Student: The target is NADH dehydrogenase from Bacillota: MLVITVCVGSSCHLRGSYQVIERLEELIKLYQLENKVELKASFCMENCSSGITIRIGEGGPITVFDLTELKKLFVDQVLPQIGGR

The starting minibinder is: STIELRLEVGGLTMTFVFSREMLRNEKESVVRIAKEIATNFAEKQGDPDAEKKVKEFFESLDKMAAEVPN

Co-folded model of the target and the binder:
């Protein structure tokens, strides 16, 4: 089970965080990974200034500035981890 | 020093991770935001039991928030 964590700030990224979560849900369903990928919404103290921070598995933080980046990110960094490569 | 709550709707699981510090310092904001995310998540899944699952999640969230001292 691969976990994708989305950091949710207290109030400054509400809509952005929703959009990132929603897009990730769409991608999980698109690739039929509902039984292999789990989402986490982590209430972090800070990262309000530049974009939405996510983590894929135990990897380091990745900042998402544009929702159009998420499909490429998913294909490049999520799908390889599903196969155990 | 974290607390986790799970919400499963439409076969997809979302885990909400709360630090006790955040709950202590910003409890009302954290609870409100978690409820908004859960509602959005459940609406997207097409699960006939979505309303029941969200209601149960709200109850668990309120109980969790009440158990963390300010």
């Amino acid at each position: 089970m691969l976990v994708i964590t989305v950091c949710v700030g207290s109030s400054c990224h509400l809509r952005g965080s929703y959009q990132v979560i929603e897009r990730l849900e769409e991608l999980i369903k698109l690739y039929q990974l509902e039984n292999k990928v789990e989402l986490k919404a982590s209430f972090c103290m800070e990262n309000c200034s530049s974009g939405i921070t996510i983590r894929i598995g135990e990897g380091g933080p990745i900042t998402v500035f544009d929702l159009t980046e998420l499909k490429k990110l998913f294909v490049d960094q999520v799908l390889p981890q599903i196969g155990g490569r | 020093s974290t607390i986790e709550l799970r919400l499963e709707v439409g076969g997809l699981t979302m885990t909400f991770v709360f630090s006790r510090e955040m709950l202590r310092n910003e409890k009302e904001s954290v609870v409100r935001i978690a409820k908004e995310i859960a509602t959005n998540f459940a609406e997207k899944q097409g699960d006939p039991d979505a309303e029941k699952k969200v209601k149960e999640f709200f109850e668990s969230l309120d109980k969790m928030a009440a158990e963390v001292p300010n």

Tutor: All structures and binding shifts here are computed predictions, unconfirmed by measurement.

Student: The first round is M14Y/M22E/E36Y. Binder M14, on the second strand, touches target L39. On the first helix, M22 meets target F43, C44 and M45, and E36 hydrogen-bonds to target Y18. What happens?

Tutor: The combination is computed to be strongly unfavorable. No reliable pose emerges, so blame is hard to assign, though glutamate may suit that nonpolar patch poorly.

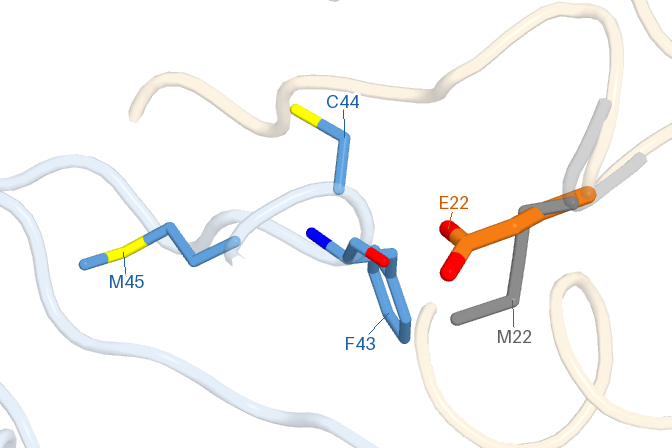
M22E is shown with the old side chain gray, the new orange, and target F43, C44 and M45 blue. In every panel, a dashed line is a polar contact in that particular model; only those that persist from model to model count as bonds in the text.

Student: What about F18R, where the second strand rests against target F43?

Tutor: It is computed to be very unfavorable, leaving the binding geometry uncertain. A charged side chain probably cannot replace the aromatic packing.

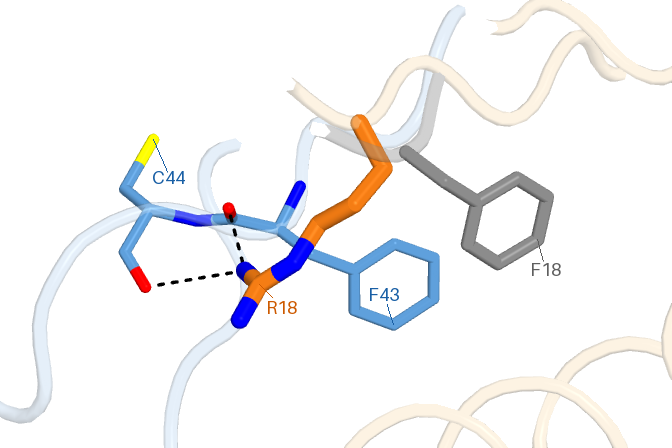
F18R appears with target F43 and C44.

Student: And T15L? This strand threonine hydrogen-bonds to target E38, touches K40, and pairs its backbone with L39 and A41.

Tutor: That is computed to be neutral, so the parent stays. Leucine keeps the pairing and target K40 contact, suggesting the E38 bond is dispensable.

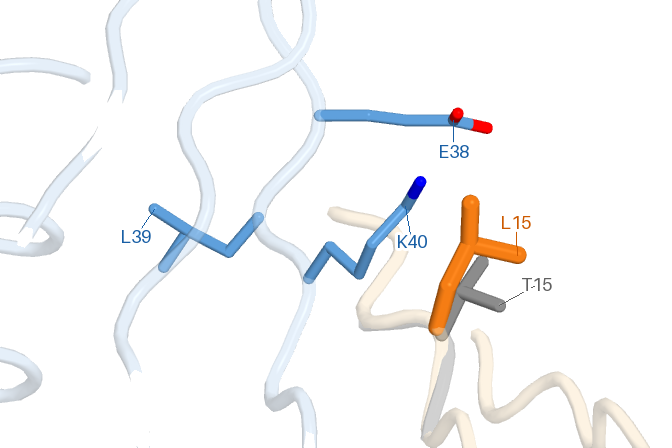
T15L sits beside target E38, L39 and K40.

Student: Next is R6V/M14H/F16W, at strand positions that respectively graze target E38, touch L39 and touch A41.

Tutor: Together they are computed to be highly unfavorable. Valine has no lasting contact, but histidine adds a hydrogen bond to target E25 and tryptophan reaches F43, so the contacts don't readily explain it.

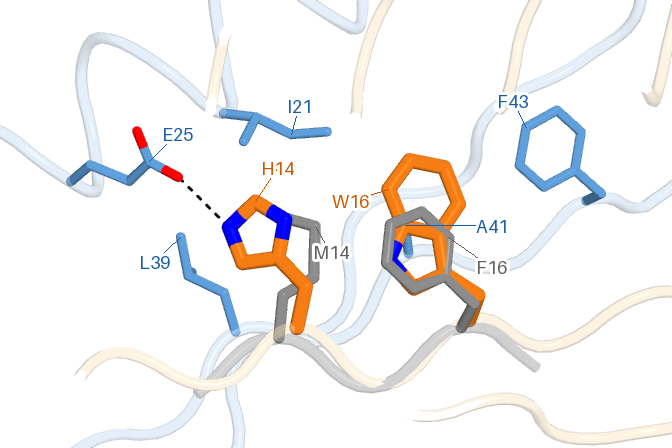
M14H/F16W is drawn with target I21, E25, L39, A41 and F43.

Student: How about L12F/F18E/I33V? Strand residue L12 lies against target E25 and I28, binder F18 against target F43, and helical I33 against target L14 and F43.

Tutor: This set is computed to be sharply unfavorable, with no dependable pose. Given F18R, I suspect the charge at binder position 18.

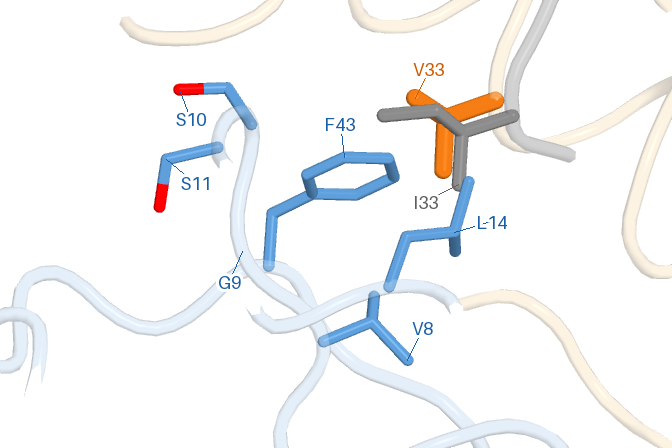
I33V is shown near target V8, L14 and F43.

Student: And L12F/F16E/I33T, which revisits two of those positions and replaces the ring touching target A41?

Tutor: It is computed to be about even and isn't kept. Phenylalanine meets target I28 and E34, glutamate meets F43, and threonine retains L14 and F43. These binder positions seem fairly tolerant.

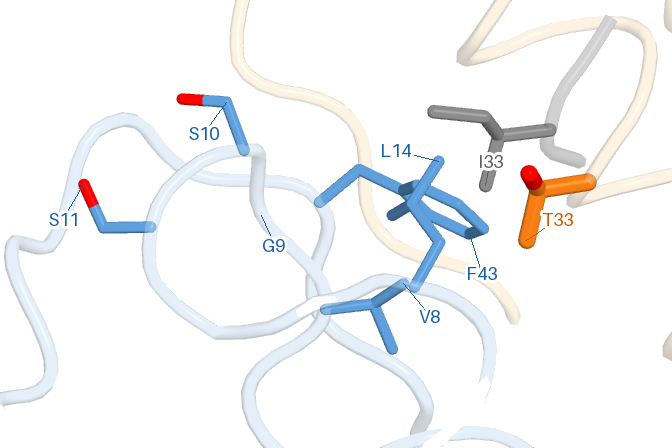
I33T appears near target V8, L14 and F43.

Student: What does A34K do, at a helix alanine facing target F43?

Tutor: The change is computed to be strongly unfavorable. Lysine bonds to the backbone of target A41, but binder I33 loses target L14. A long, charged chain probably crowds this spot.

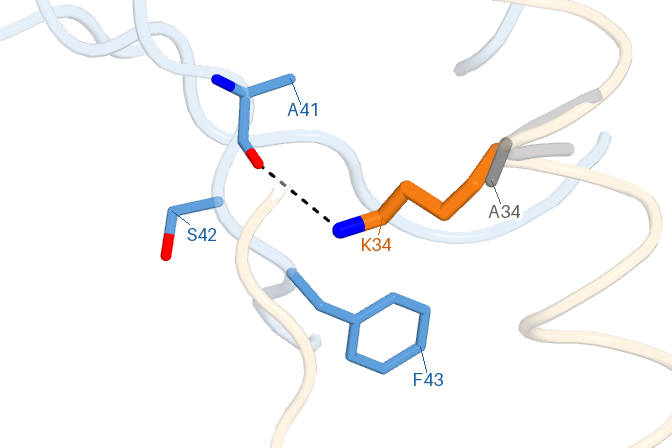
A34K is drawn beside target A41, S42 and F43.

Student: Then L12R/E36D/F41I? Binder L12 touches target E25 and I28, while helical E36 and F41 meet target Y18 and E25 respectively.

Tutor: The effect is computed to be neutral, and the parent stands. All three replacements only brush the target, suggesting the old contacts are expendable or offset by new ones, such as binder I33 with target H13.

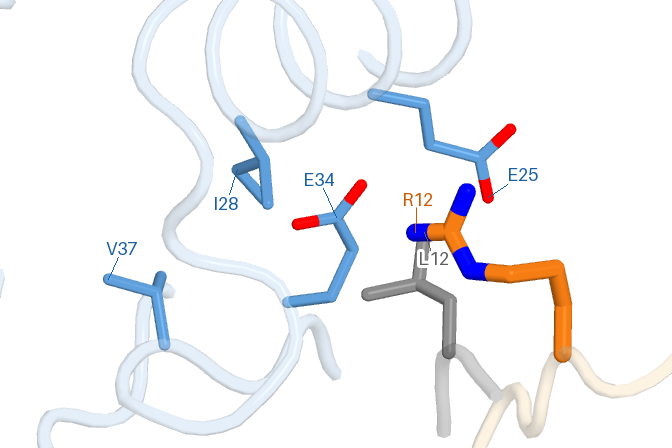
L12R appears with target E25, I28, E34 and V37.

Student: What of G11R/T15V/N40V? Loop G11 skims target E34, binder T15 pairs with target L39 and A41, and helical N40 skims target Y18.

Tutor: They are computed to be very unfavorable. Arginine bonds to the backbone of target E34 and V37, binder V40 makes no stable contact, and V15 now pairs with target A41 and F43. That slip in strand alignment may be the cost.

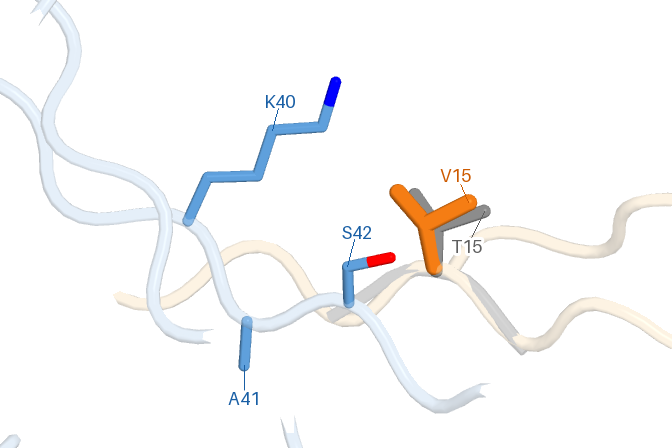
T15V is shown with target K40, A41 and S42, the old binder overlaid on the new pose.

Student: And Q45H, where the helix hydrogen-bonds to target K29?

Tutor: It is computed to be essentially neutral and isn't adopted. Histidine preserves that bond and touches target E25, apparently doing much the same job.

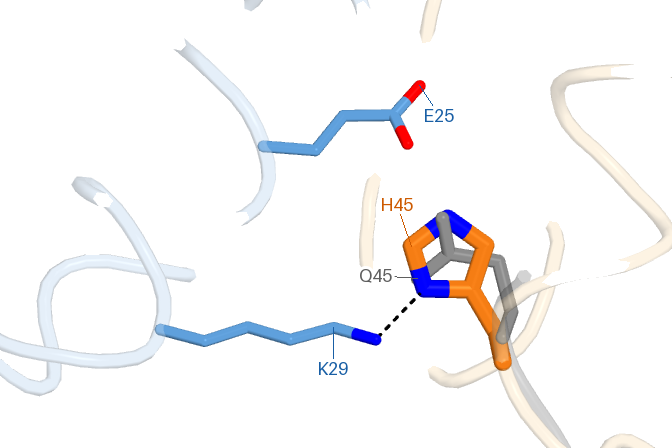
Q45H sits beside target E25 and K29.

Student: What about L12H, replacing the leucine against target E25 and I28?

Tutor: This too is computed to be neutral, leaving the parent in place. Histidine leans on target E34 instead, again suggesting a permissive position.

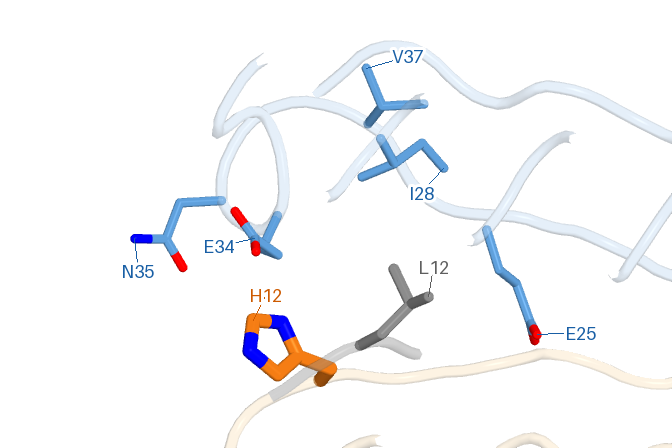
L12H is drawn near target E25, I28 and E34.

Student: How does K44R fare? This helix lysine forms a salt bridge with target E22 and a backbone hydrogen bond to K29.

Tutor: It is computed to be strongly favorable and becomes the parent. Arginine still touches target E22 and bonds to K29, but its salt bridge moves to E25. Its longer reach and broad charged tip may fit this acidic patch better.

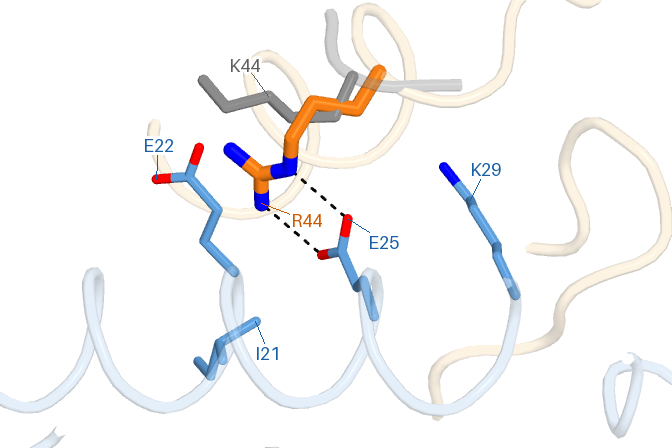
K44R appears with target I21, E22, E25 and K29.

Student: On that parent, what about T15K, at the threonine bonded to target E38?

Tutor: That is computed to be unfavorable. Lysine gains a salt bridge with target E38, but binder E4 loses its own with target K40, perhaps because the neighboring lysines repel.

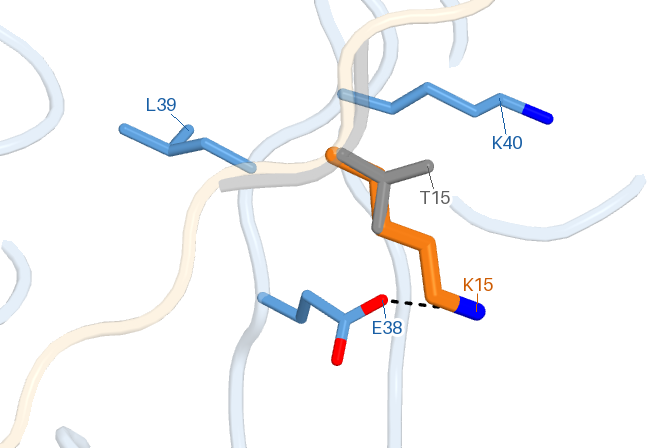
T15K is shown beside target E38, L39 and K40.

Student: And G11Y/M22W/F41N? Binder G11 grazes target E34 and N35, the methionine touches target C44 and M45, and the phenylalanine target E25.

Tutor: The trio is computed to be highly unfavorable. Tyrosine meets target E34, tryptophan adds G9, S10 and F43, and asparagine bonds to E25. Binder Q45 loses its bonds to target E25 and K29, which may contribute, but no single cause is clear.

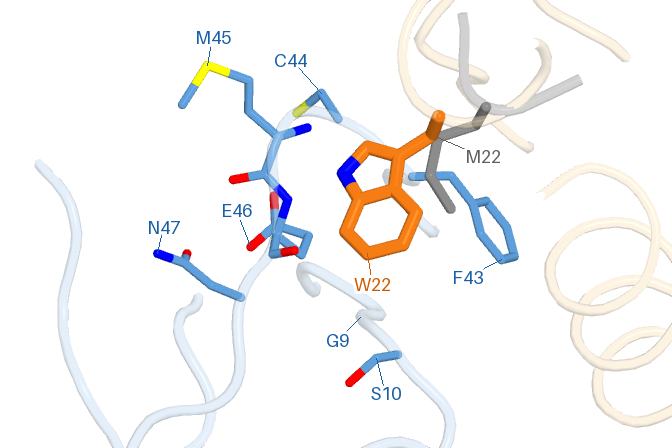
M22W is drawn with target G9, S10, F43, C44 and M45.

Student: What does M14H do alone, against target L39?

Tutor: It is computed to be very unfavorable. Histidine still touches target L39, so methionine's flexible, nonpolar character probably matters. This could also account for the R6V/M14H/F16W result.

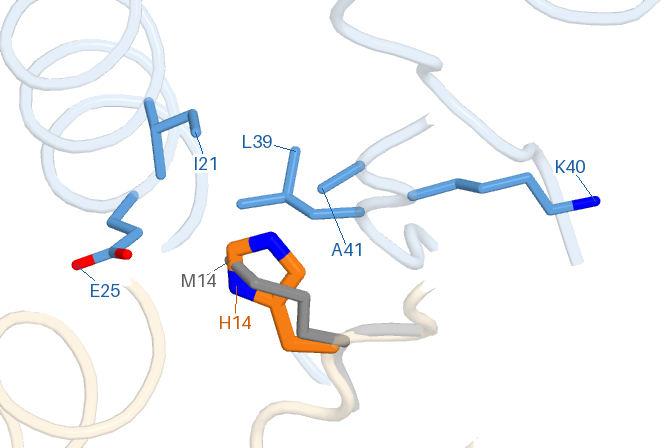
M14H appears near target I21, E25 and L39.

Student: Next is V30A/A34I/E36S on the helix. The first two positions touch target F43, and the third bonds to Y18.

Tutor: This round is computed to be sharply unfavorable. Serine and isoleucine keep their partners, but alanine loses target F43, and binder I37 loses target I21. The reshaped helix face may fit less snugly.

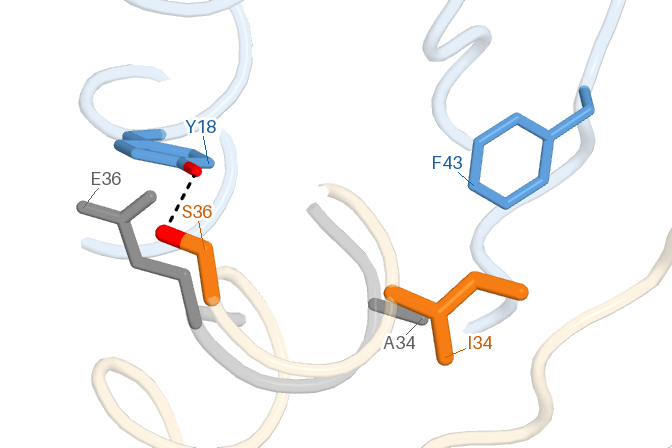
A34I/E36S is shown with target Y18 and F43.

Student: And R24K/S29A/R44K? The first two helix residues have no lasting target contact, while binder R44 bridges to target E25.

Tutor: These are computed to be strongly unfavorable. The first two remain uninvolved, and binder K44 bridges to target E22 again. Undoing K44R is the likeliest cause.

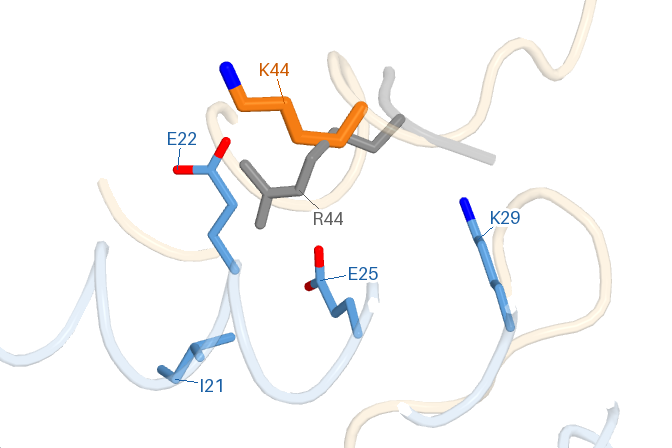
R44K sits beside target I21, E22, E25 and K29.

Student: What about L5I/M22V/K27R? Strand L5 and helical K27 make no sustained target contact, and binder M22 touches target C44 and M45.

Tutor: The set is computed to be favorable and is carried forward. Valine keeps both neighbors and adds target F43, which binder F16 also reaches. A compact nonpolar residue may fit better, but the other two changes could help from within the binder.

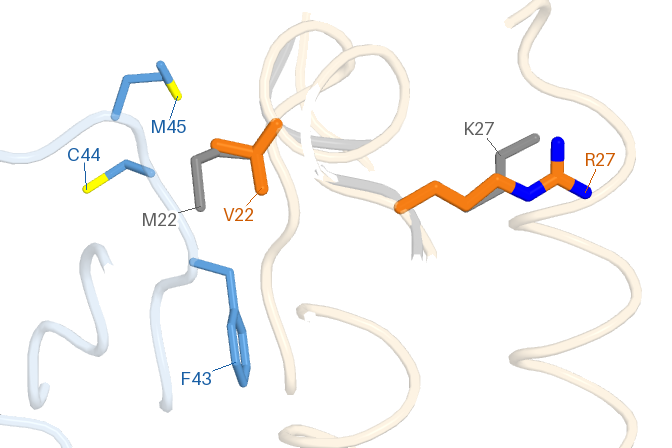
M22V/K27R appears with target F43, C44 and M45.

Student: Which design is best overall?

Tutor: The one carrying L5I/M22V/K27R/K44R, computed to be far more favorable than the start: STIEIRLEVGGLTMTFVFSREVLRNERESVVRIAKEIATNFAERQGDPDAEKKVKEFFESLDKMAAEVPN

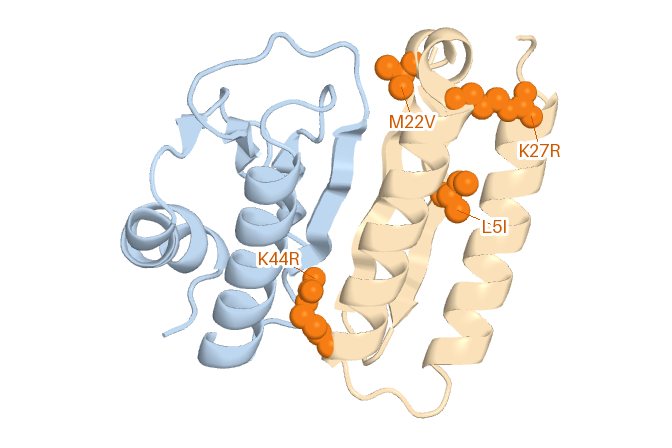
The final complex shows the target pale blue, the binder pale orange, and side chains differing from the start as orange spheres.

Student: So what does this target want?

Tutor: The predictions favor a strand whose positions 13, 15 and 17 pair with the backbone of target L39, A41 and F43, with methionine at binder position 14. They favor nonpolar packing around target F43, from binder F18, compact V22 and V30, and small A34. Arginine at binder position 44, facing target E22 and E25, gives the clearest predicted gain, while position 12 accepts varied side chains. They disfavor charge at binder positions 18 and 34, histidine at 14, lysine at 15 and, more tentatively, anything that shifts the strand pairing.